# Nanobody substitutions against yeast RAM2

The target was RAM2 of Saccharomyces cerevisiae, the alpha subunit shared by protein farnesyltransferase and geranylgeranyltransferase type-1. The site was a mostly helical surface on which charged side chains lay among hydrophobic ones.

Target sequence: MEEYDYSDVKPLPIETDLQDELCRIMYTEDYKRLMGLARALISLNELSPRALQLTAEIIDVAPAFYTIWNYRFNIVRHMMSESEDTVLYLNKELDWLDEVTLNNPKNYQIWSYRQSLLKLHPSPSFKRELPILKLMIDDDSKNYHVWSYRKWCCLFFSDFQHELAYASDLIETDIYNNSAWTHRMFYWVNAKDVISKVELADELQFIMDKIQLVPQNISPWTYLRGFQELFHDRLQWDSKVVDFATTFIGDVLSLPIGSPEDLPEIESSYALEFLAYHWGADPCTRDNAVKAYSLLAIKYDPIRKNLWHHKINNLN

Starting nanobody (VHH, 123 residues): EVQLVESGGGLVQAGGSLRLFCAASGRIFSIYAMAWLRQAPGKRREWVALITSGGSTDYADSVKDRFTISRDNAKNTVSLQMNSLKPEDTAIYFCARDLTYYYDSSGYEFDYWGQGTQVTVSS

All structures were predicted, and every binding outcome came from scoring their interfaces, not from measurement. Residues are numbered sequentially along each chain, not by an antibody scheme. Each candidate was made by substitution in the template, meaning the best nanobody up to that point.

1. R27F in CDR1 and Y101T in CDR3 together gave a predicted gain over the starting design. That design could not be placed reliably on the target, whereas the candidate had a defined pose, with binder T101 resting against target L130 and binder F27 just grazing target E99. A smaller side chain at 101 may have fitted better beside the leucine, but the effects of the two substitutions could not be separated. The candidate became the template.

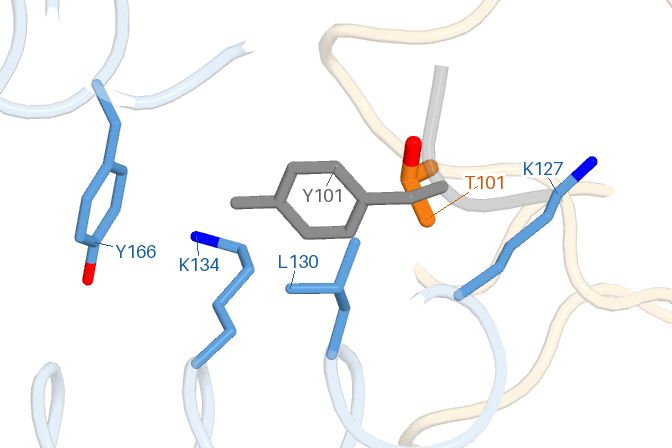
Y101T is shown with target K127, L130, K134 and Y166, with the old side chain in gray, the new one in orange and target residues in blue. Dashes in these pictures mark polar contacts in a single prediction; the text counts only contacts that most of the models share.

2. Y32I, in CDR1, was predicted to weaken binding greatly. Binder Y32 had formed a hydrogen bond to target D98 and lain against target P131, and with isoleucine there the nanobody had no dependable pose. Isoleucine is shorter and branched, and it lacks both the hydroxyl and the flat ring. Aromatic rings stack well on proline, so the missing ring was a plausible cause. The template kept Y32.

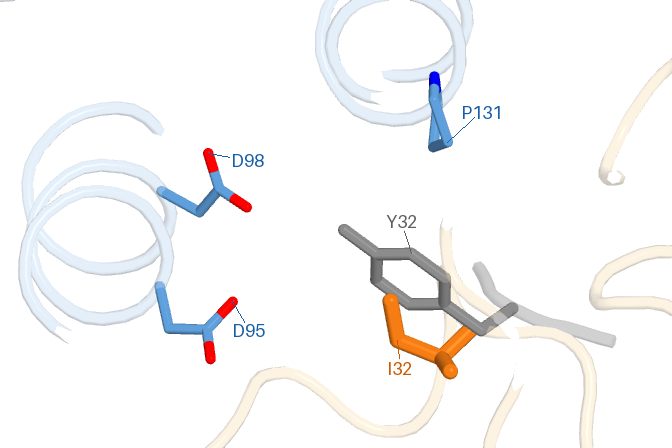
Y32I is shown with target D95, D98 and P131.

3. With Y108S in CDR3, the candidate was slightly superior by the score. Neither side chain at this position made lasting contact with the target. Elsewhere, binder D111 came against target R128, while binder Y103 lost its hydrogen bond to target D169. The smaller residue may have let the loop settle differently, although this exchange of contacts did not clearly explain the gain. S108 was carried forward.

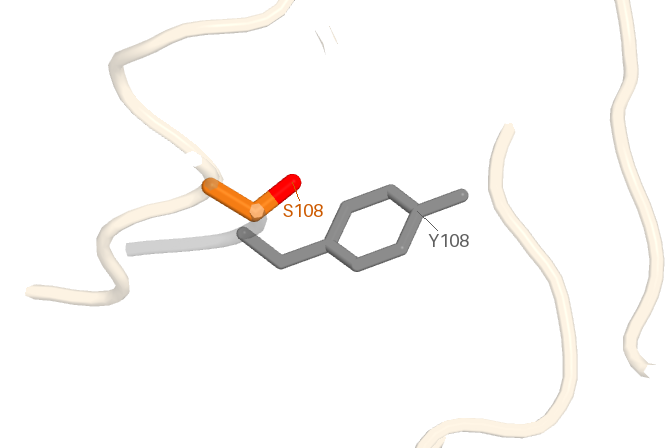
Y108S is shown, with no target residue near enough to draw.

4. S30K in CDR1 left predicted binding essentially unchanged. Lysine, like serine, found no stable partner on the target. Binder Y102 gained packing against target L130 and H162 and a hydrogen bond to target R150, while binder V2 and D111 lost their contacts with target D95 and R128, respectively. These shifts may have offset one another, and the substitution was not kept.

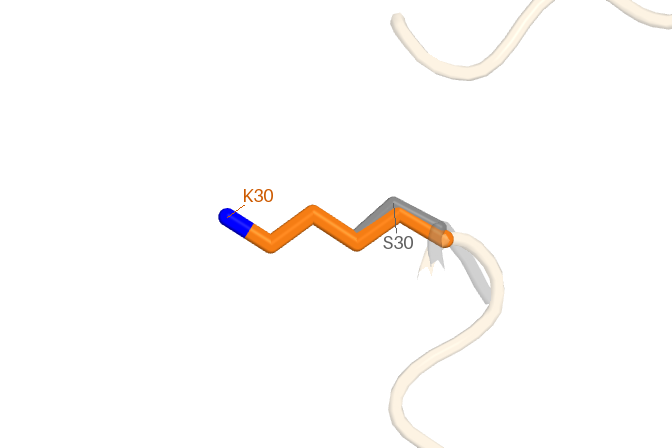
S30K is shown, with no target residue within drawing range.

5. R97N, at the base of CDR3, produced a large predicted loss. Binder R97 had formed a salt bridge with target D95, despite lying close to the positive charge of target R128. Asparagine is neutral and much shorter, and with it the nanobody could no longer be positioned with confidence. The salt bridge therefore appeared to be worth more than any relief from charge repulsion. R97 stayed.

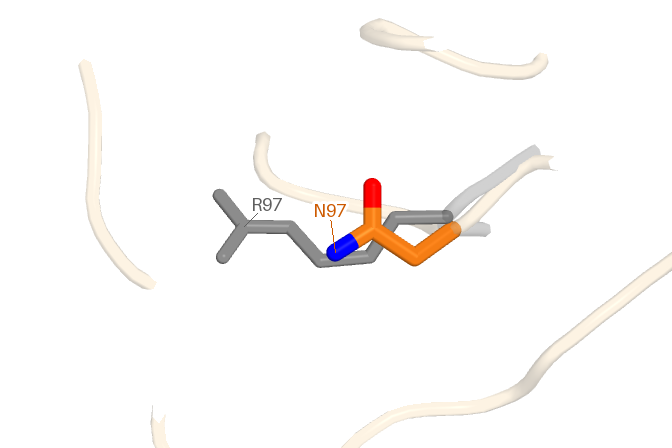
R97N is shown with the old binder overlaid on the new pose and no target residue near enough to draw.

6. Y32W in CDR1, T52R in CDR2 and S108T in CDR3 were together predicted to strengthen binding greatly. Binder W32 gave up the tyrosine's hydrogen bond to target D98, but kept the contact with P131 and also reached target R128. Binder positions 52 and 108 had no consistent contact before or after. In CDR3, Y103 regained its hydrogen bond to target D169, and D104 formed one to target H162. A broad indole ring suits both proline and arginine, which made W32 a plausible contributor, though it was not tested alone. All three substitutions entered the template.

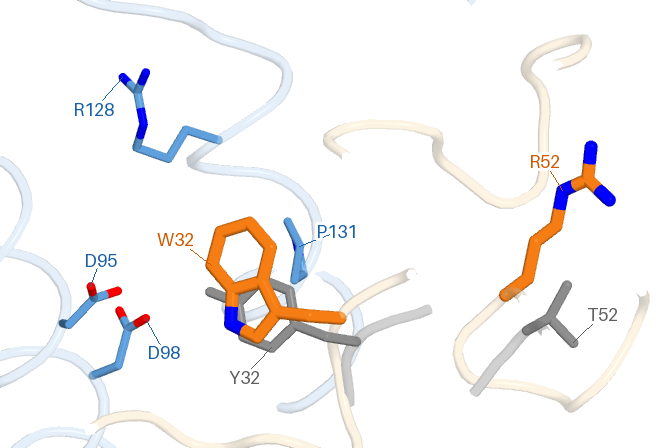
Y32W and T52R are shown with target D95, D98, R128 and P131.

7. The pairing of I28L in CDR1 with G54E in CDR2 was about level with the template by the score. Binder I28 had touched target D98, E99 and L102, and leucine retained D98 and L102. Binder position 54 did not engage the target in either form. Binder Y103 traded packing on target D169 for A165, while binder V2 and L99 lost contact with target D95 and R128, respectively. Leucine seemed an adequate replacement for its isomer, but the template was retained.

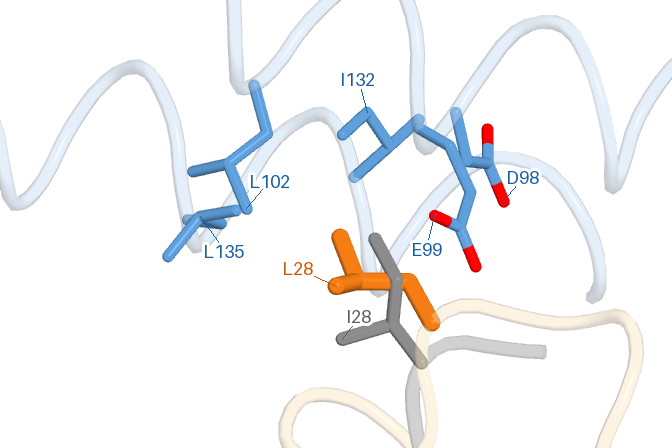
I28L is shown with target D98, E99, L102, I132 and L135.

8. S30K was tried again, now in the CDR1 that carried W32, and predicted binding was about the same. The lysine still had no persistent contact. Binder T101 gained packing against target K127, binder Y103 shifted its packing from target Y166 and D169 to A165, and binder V2 left target D95. The rearrangement brought no evident benefit, so S30 remained.

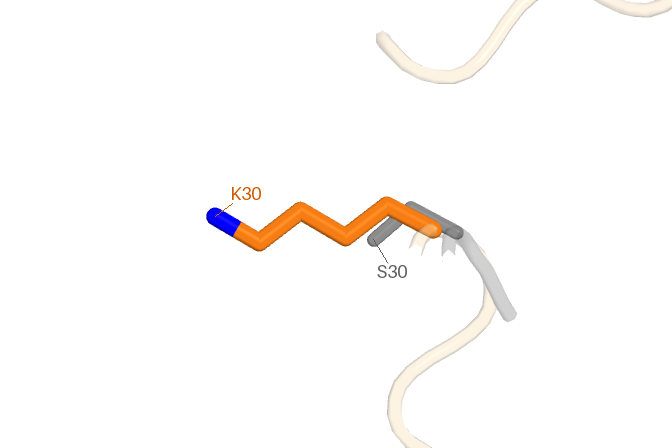
S30K is shown, with no target residue close enough to appear.

9. I28L in CDR1 combined with S105A in CDR3 gave a slight predicted gain. Binder L28 lay against target L102 alone, without the isoleucine's contacts to D98 and E99, and binder position 105 had no regular partner as serine or alanine. Binder Y103 added target A165, and binder V2 lost target D95. Leucine against leucine is a good hydrophobic match, but I28L had also been part of the neutral candidate 7, and the contacts left this small gain unexplained. Both substitutions were adopted.

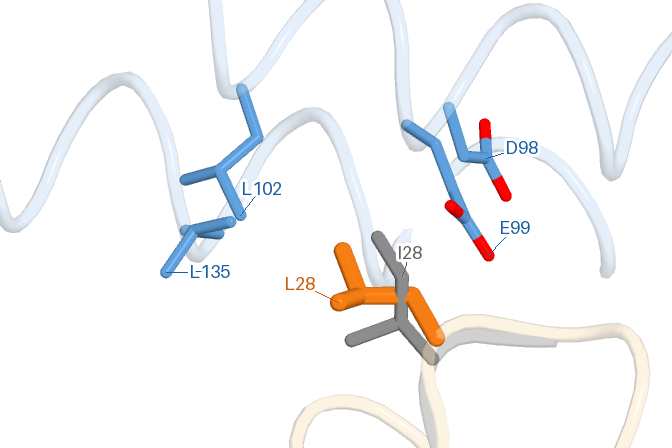
I28L is shown with target D98, E99, L102 and L135.

10. A candidate with F27Y and I31Y in CDR1, plus T101I and Y112H in CDR3, was far inferior by the score. In the template, binder F27 and Y112 had both packed against target D95, with Y112 also hydrogen-bonding to it. Binder I31 had sat on the hydrophobic patch of target P131, I132 and L135, and binder T101 on target L130. The candidate had no reliable pose. Tyrosine may have been too bulky for the patch, or histidine too short to reach D95, but no single substitution could be blamed. None was kept.

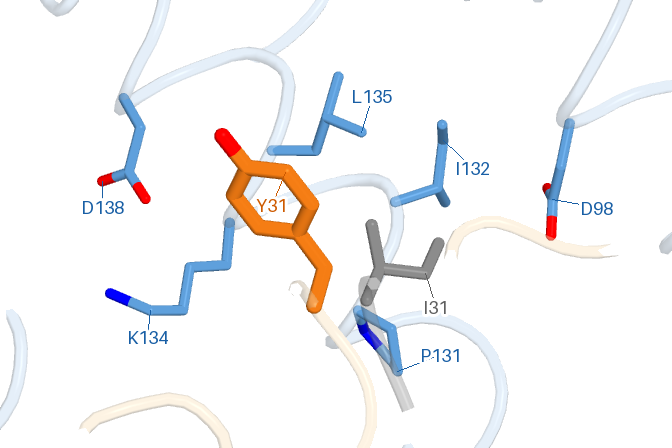
I31Y is shown with target D98, P131, I132, K134, L135 and D138.

11. F27Y, I31M and W32N, all in CDR1, sharply reduced predicted binding. The replaced residues had covered target D95, R128 and the patch around P131, and without them the nanobody's placement was again uncertain. Asparagine removed the aromatic ring at binder position 32, as isoleucine had in candidate 2, which suggested a common cause. The flexible methionine at 31 or the added hydroxyl at 27 could also have contributed. The template stood.

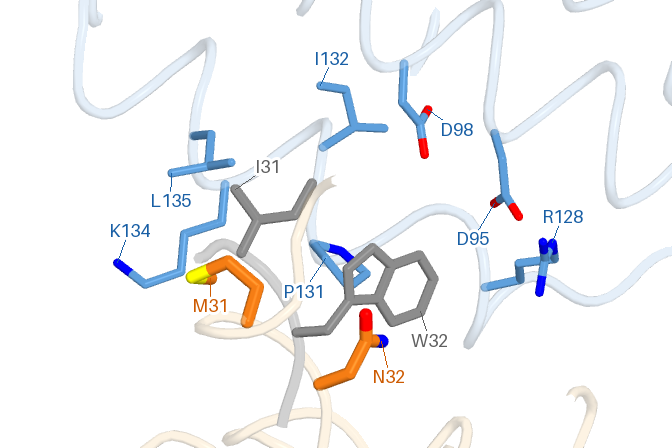
I31M and W32N are shown with target D95, D98, R128, P131, I132, K134 and L135.

12. S30K in CDR1, G54E and D58Y in CDR2, and Y102P and S106L in CDR3 together improved predicted binding. Binder K30 now lay against target L102, presumably through the hydrocarbon part of its side chain, and binder L28 picked up target E99. Binder Y102 had only brushed target K134, Y166 and D169, and proline gave up those contacts, while binder T101 left target L130. Binder positions 54, 58 and 106 remained without stable contacts. Proline may have stiffened CDR3, but its effect was not isolated, and S30K alone had been neutral in earlier templates. All five were carried forward.

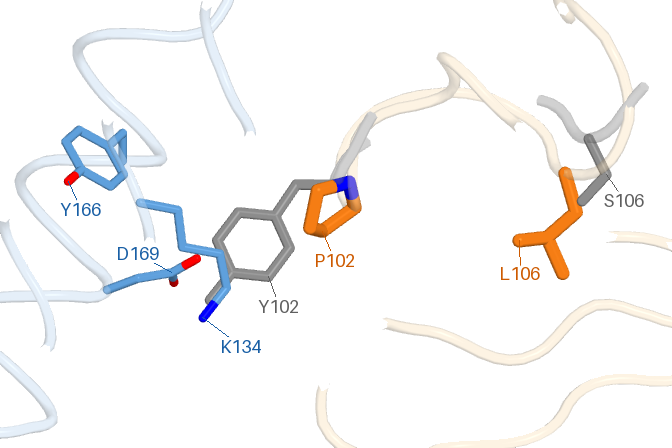
Y102P and S106L are shown with target K134, Y166 and D169.

13. K30R and A35S, both in CDR1, brought neither a predicted gain nor a loss. Binder R30 leaned on target L102 as the lysine had, consistent with either long side chain supplying that packing. Binder position 35 stayed out of the interface, and binder L28 lost its contact with target E99. The candidate was set aside.

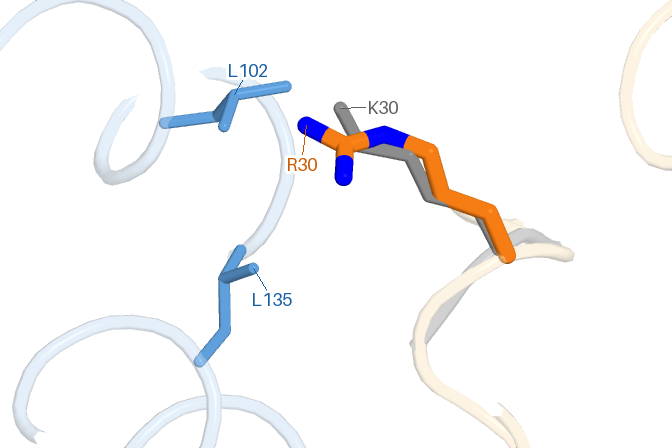
K30R is shown with target L102 and L135.

14. A35S alone, in CDR1, left predicted binding effectively unchanged. Neither alanine nor serine engaged the target, and a new contact between binder D111 and target R128 made no evident difference. The added hydroxyl seemed to be tolerated, but the template kept A35.

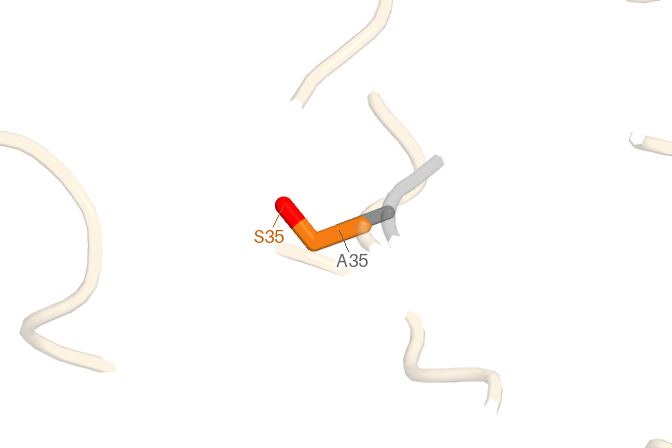
A35S is shown, with no target residue near enough to include.

15. With A35N in CDR1 and A105E in CDR3, the candidate roughly matched the template by the score. Neither position held a target contact before or after. Binder E1, L99 and T101 gained packing against target K92, K127 and L130, respectively, while binder Y112 lost its hydrogen bond to target D95. The added packing may have balanced the lost bond. Neither substitution was adopted.

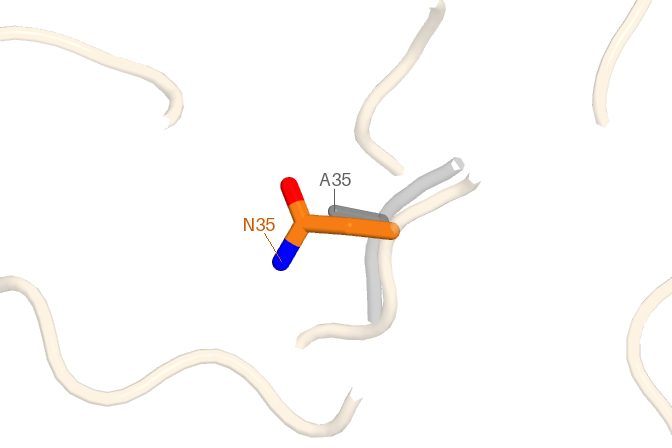
A35N is shown, with no target residue close enough to draw.

16. A33S and A35S, both in CDR1, were predicted to strengthen binding slightly. Neither position made sustained contact with the target, so the contacts offered no explanation. Because A35S alone had been neutral on the same template, the gain probably depended on A33S, by itself or with S35, perhaps through an effect on the neighbouring binder W32. Both were kept.

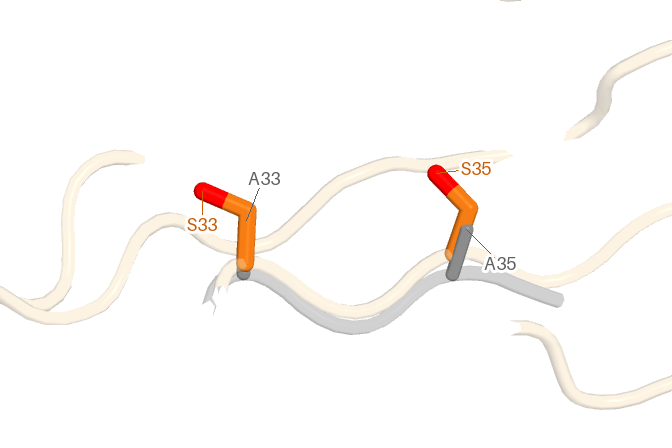
A33S and A35S are shown, with no target residue within drawing range.

Candidate 16 was the best design overall. It was far superior to the starting nanobody by the score, and its interface was predicted with confidence.

Final sequence: EVQLVESGGGLVQAGGSLRLFCAASGFLFKIWSMSWLRQAPGKRREWVALIRSEGSTYYADSVKDRFTISRDNAKNTVSLQMNSLKPEDTAIYFCARDLTTPYDALGTEFDYWGQGTQVTVSS

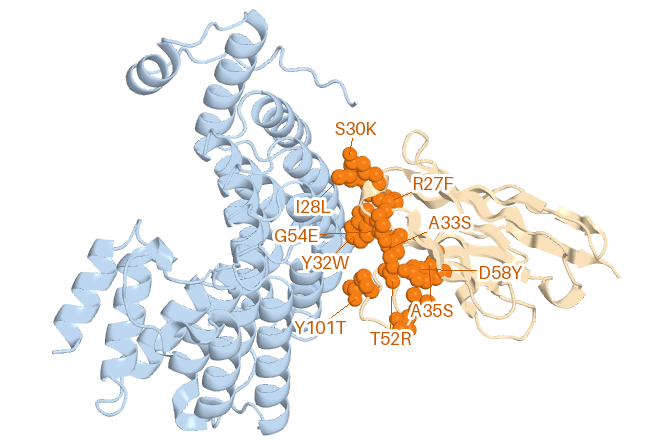
The whole final complex is shown with the target in pale blue, the binder in pale orange and the side chains that differ from the start as orange spheres.

Against this target, the predictions favored a CDR1 that covered the exposed hydrophobic residues of the helices. Binder position 32 called for an aromatic ring on target P131, and the best designs had tryptophan, which also reached target R128. Beside it, the compact aliphatic I31 covered target P131, I132 and L135. Leucine or isoleucine at binder position 28 and lysine or arginine at 30 were all compatible with packing on target L102, while binder F27 lay against target D95.

In CDR3, the predictions favored arginine at 97 for its salt bridge to target D95. The final model also placed binder L99 against target R128, and binder Y103 across target H162, A165, Y166 and D169, with a hydrogen bond to D169. The acidic binder residues D104 and E109 formed salt bridges with target K127, and D104 also hydrogen-bonded to target H162. Binder positions 99, 103, 104 and 109 were never varied, so their importance was inferred from contacts alone.

The clearest things to avoid were removing the ring at binder position 32 and removing the long, positive side chain at 97. Combinations that replaced F27 and I31 were also strongly disfavored, although those substitutions were never tested singly. Positions outside the interface, such as 35, 54, 105 and 108, accepted varied side chains, and the predictions left the most freedom there.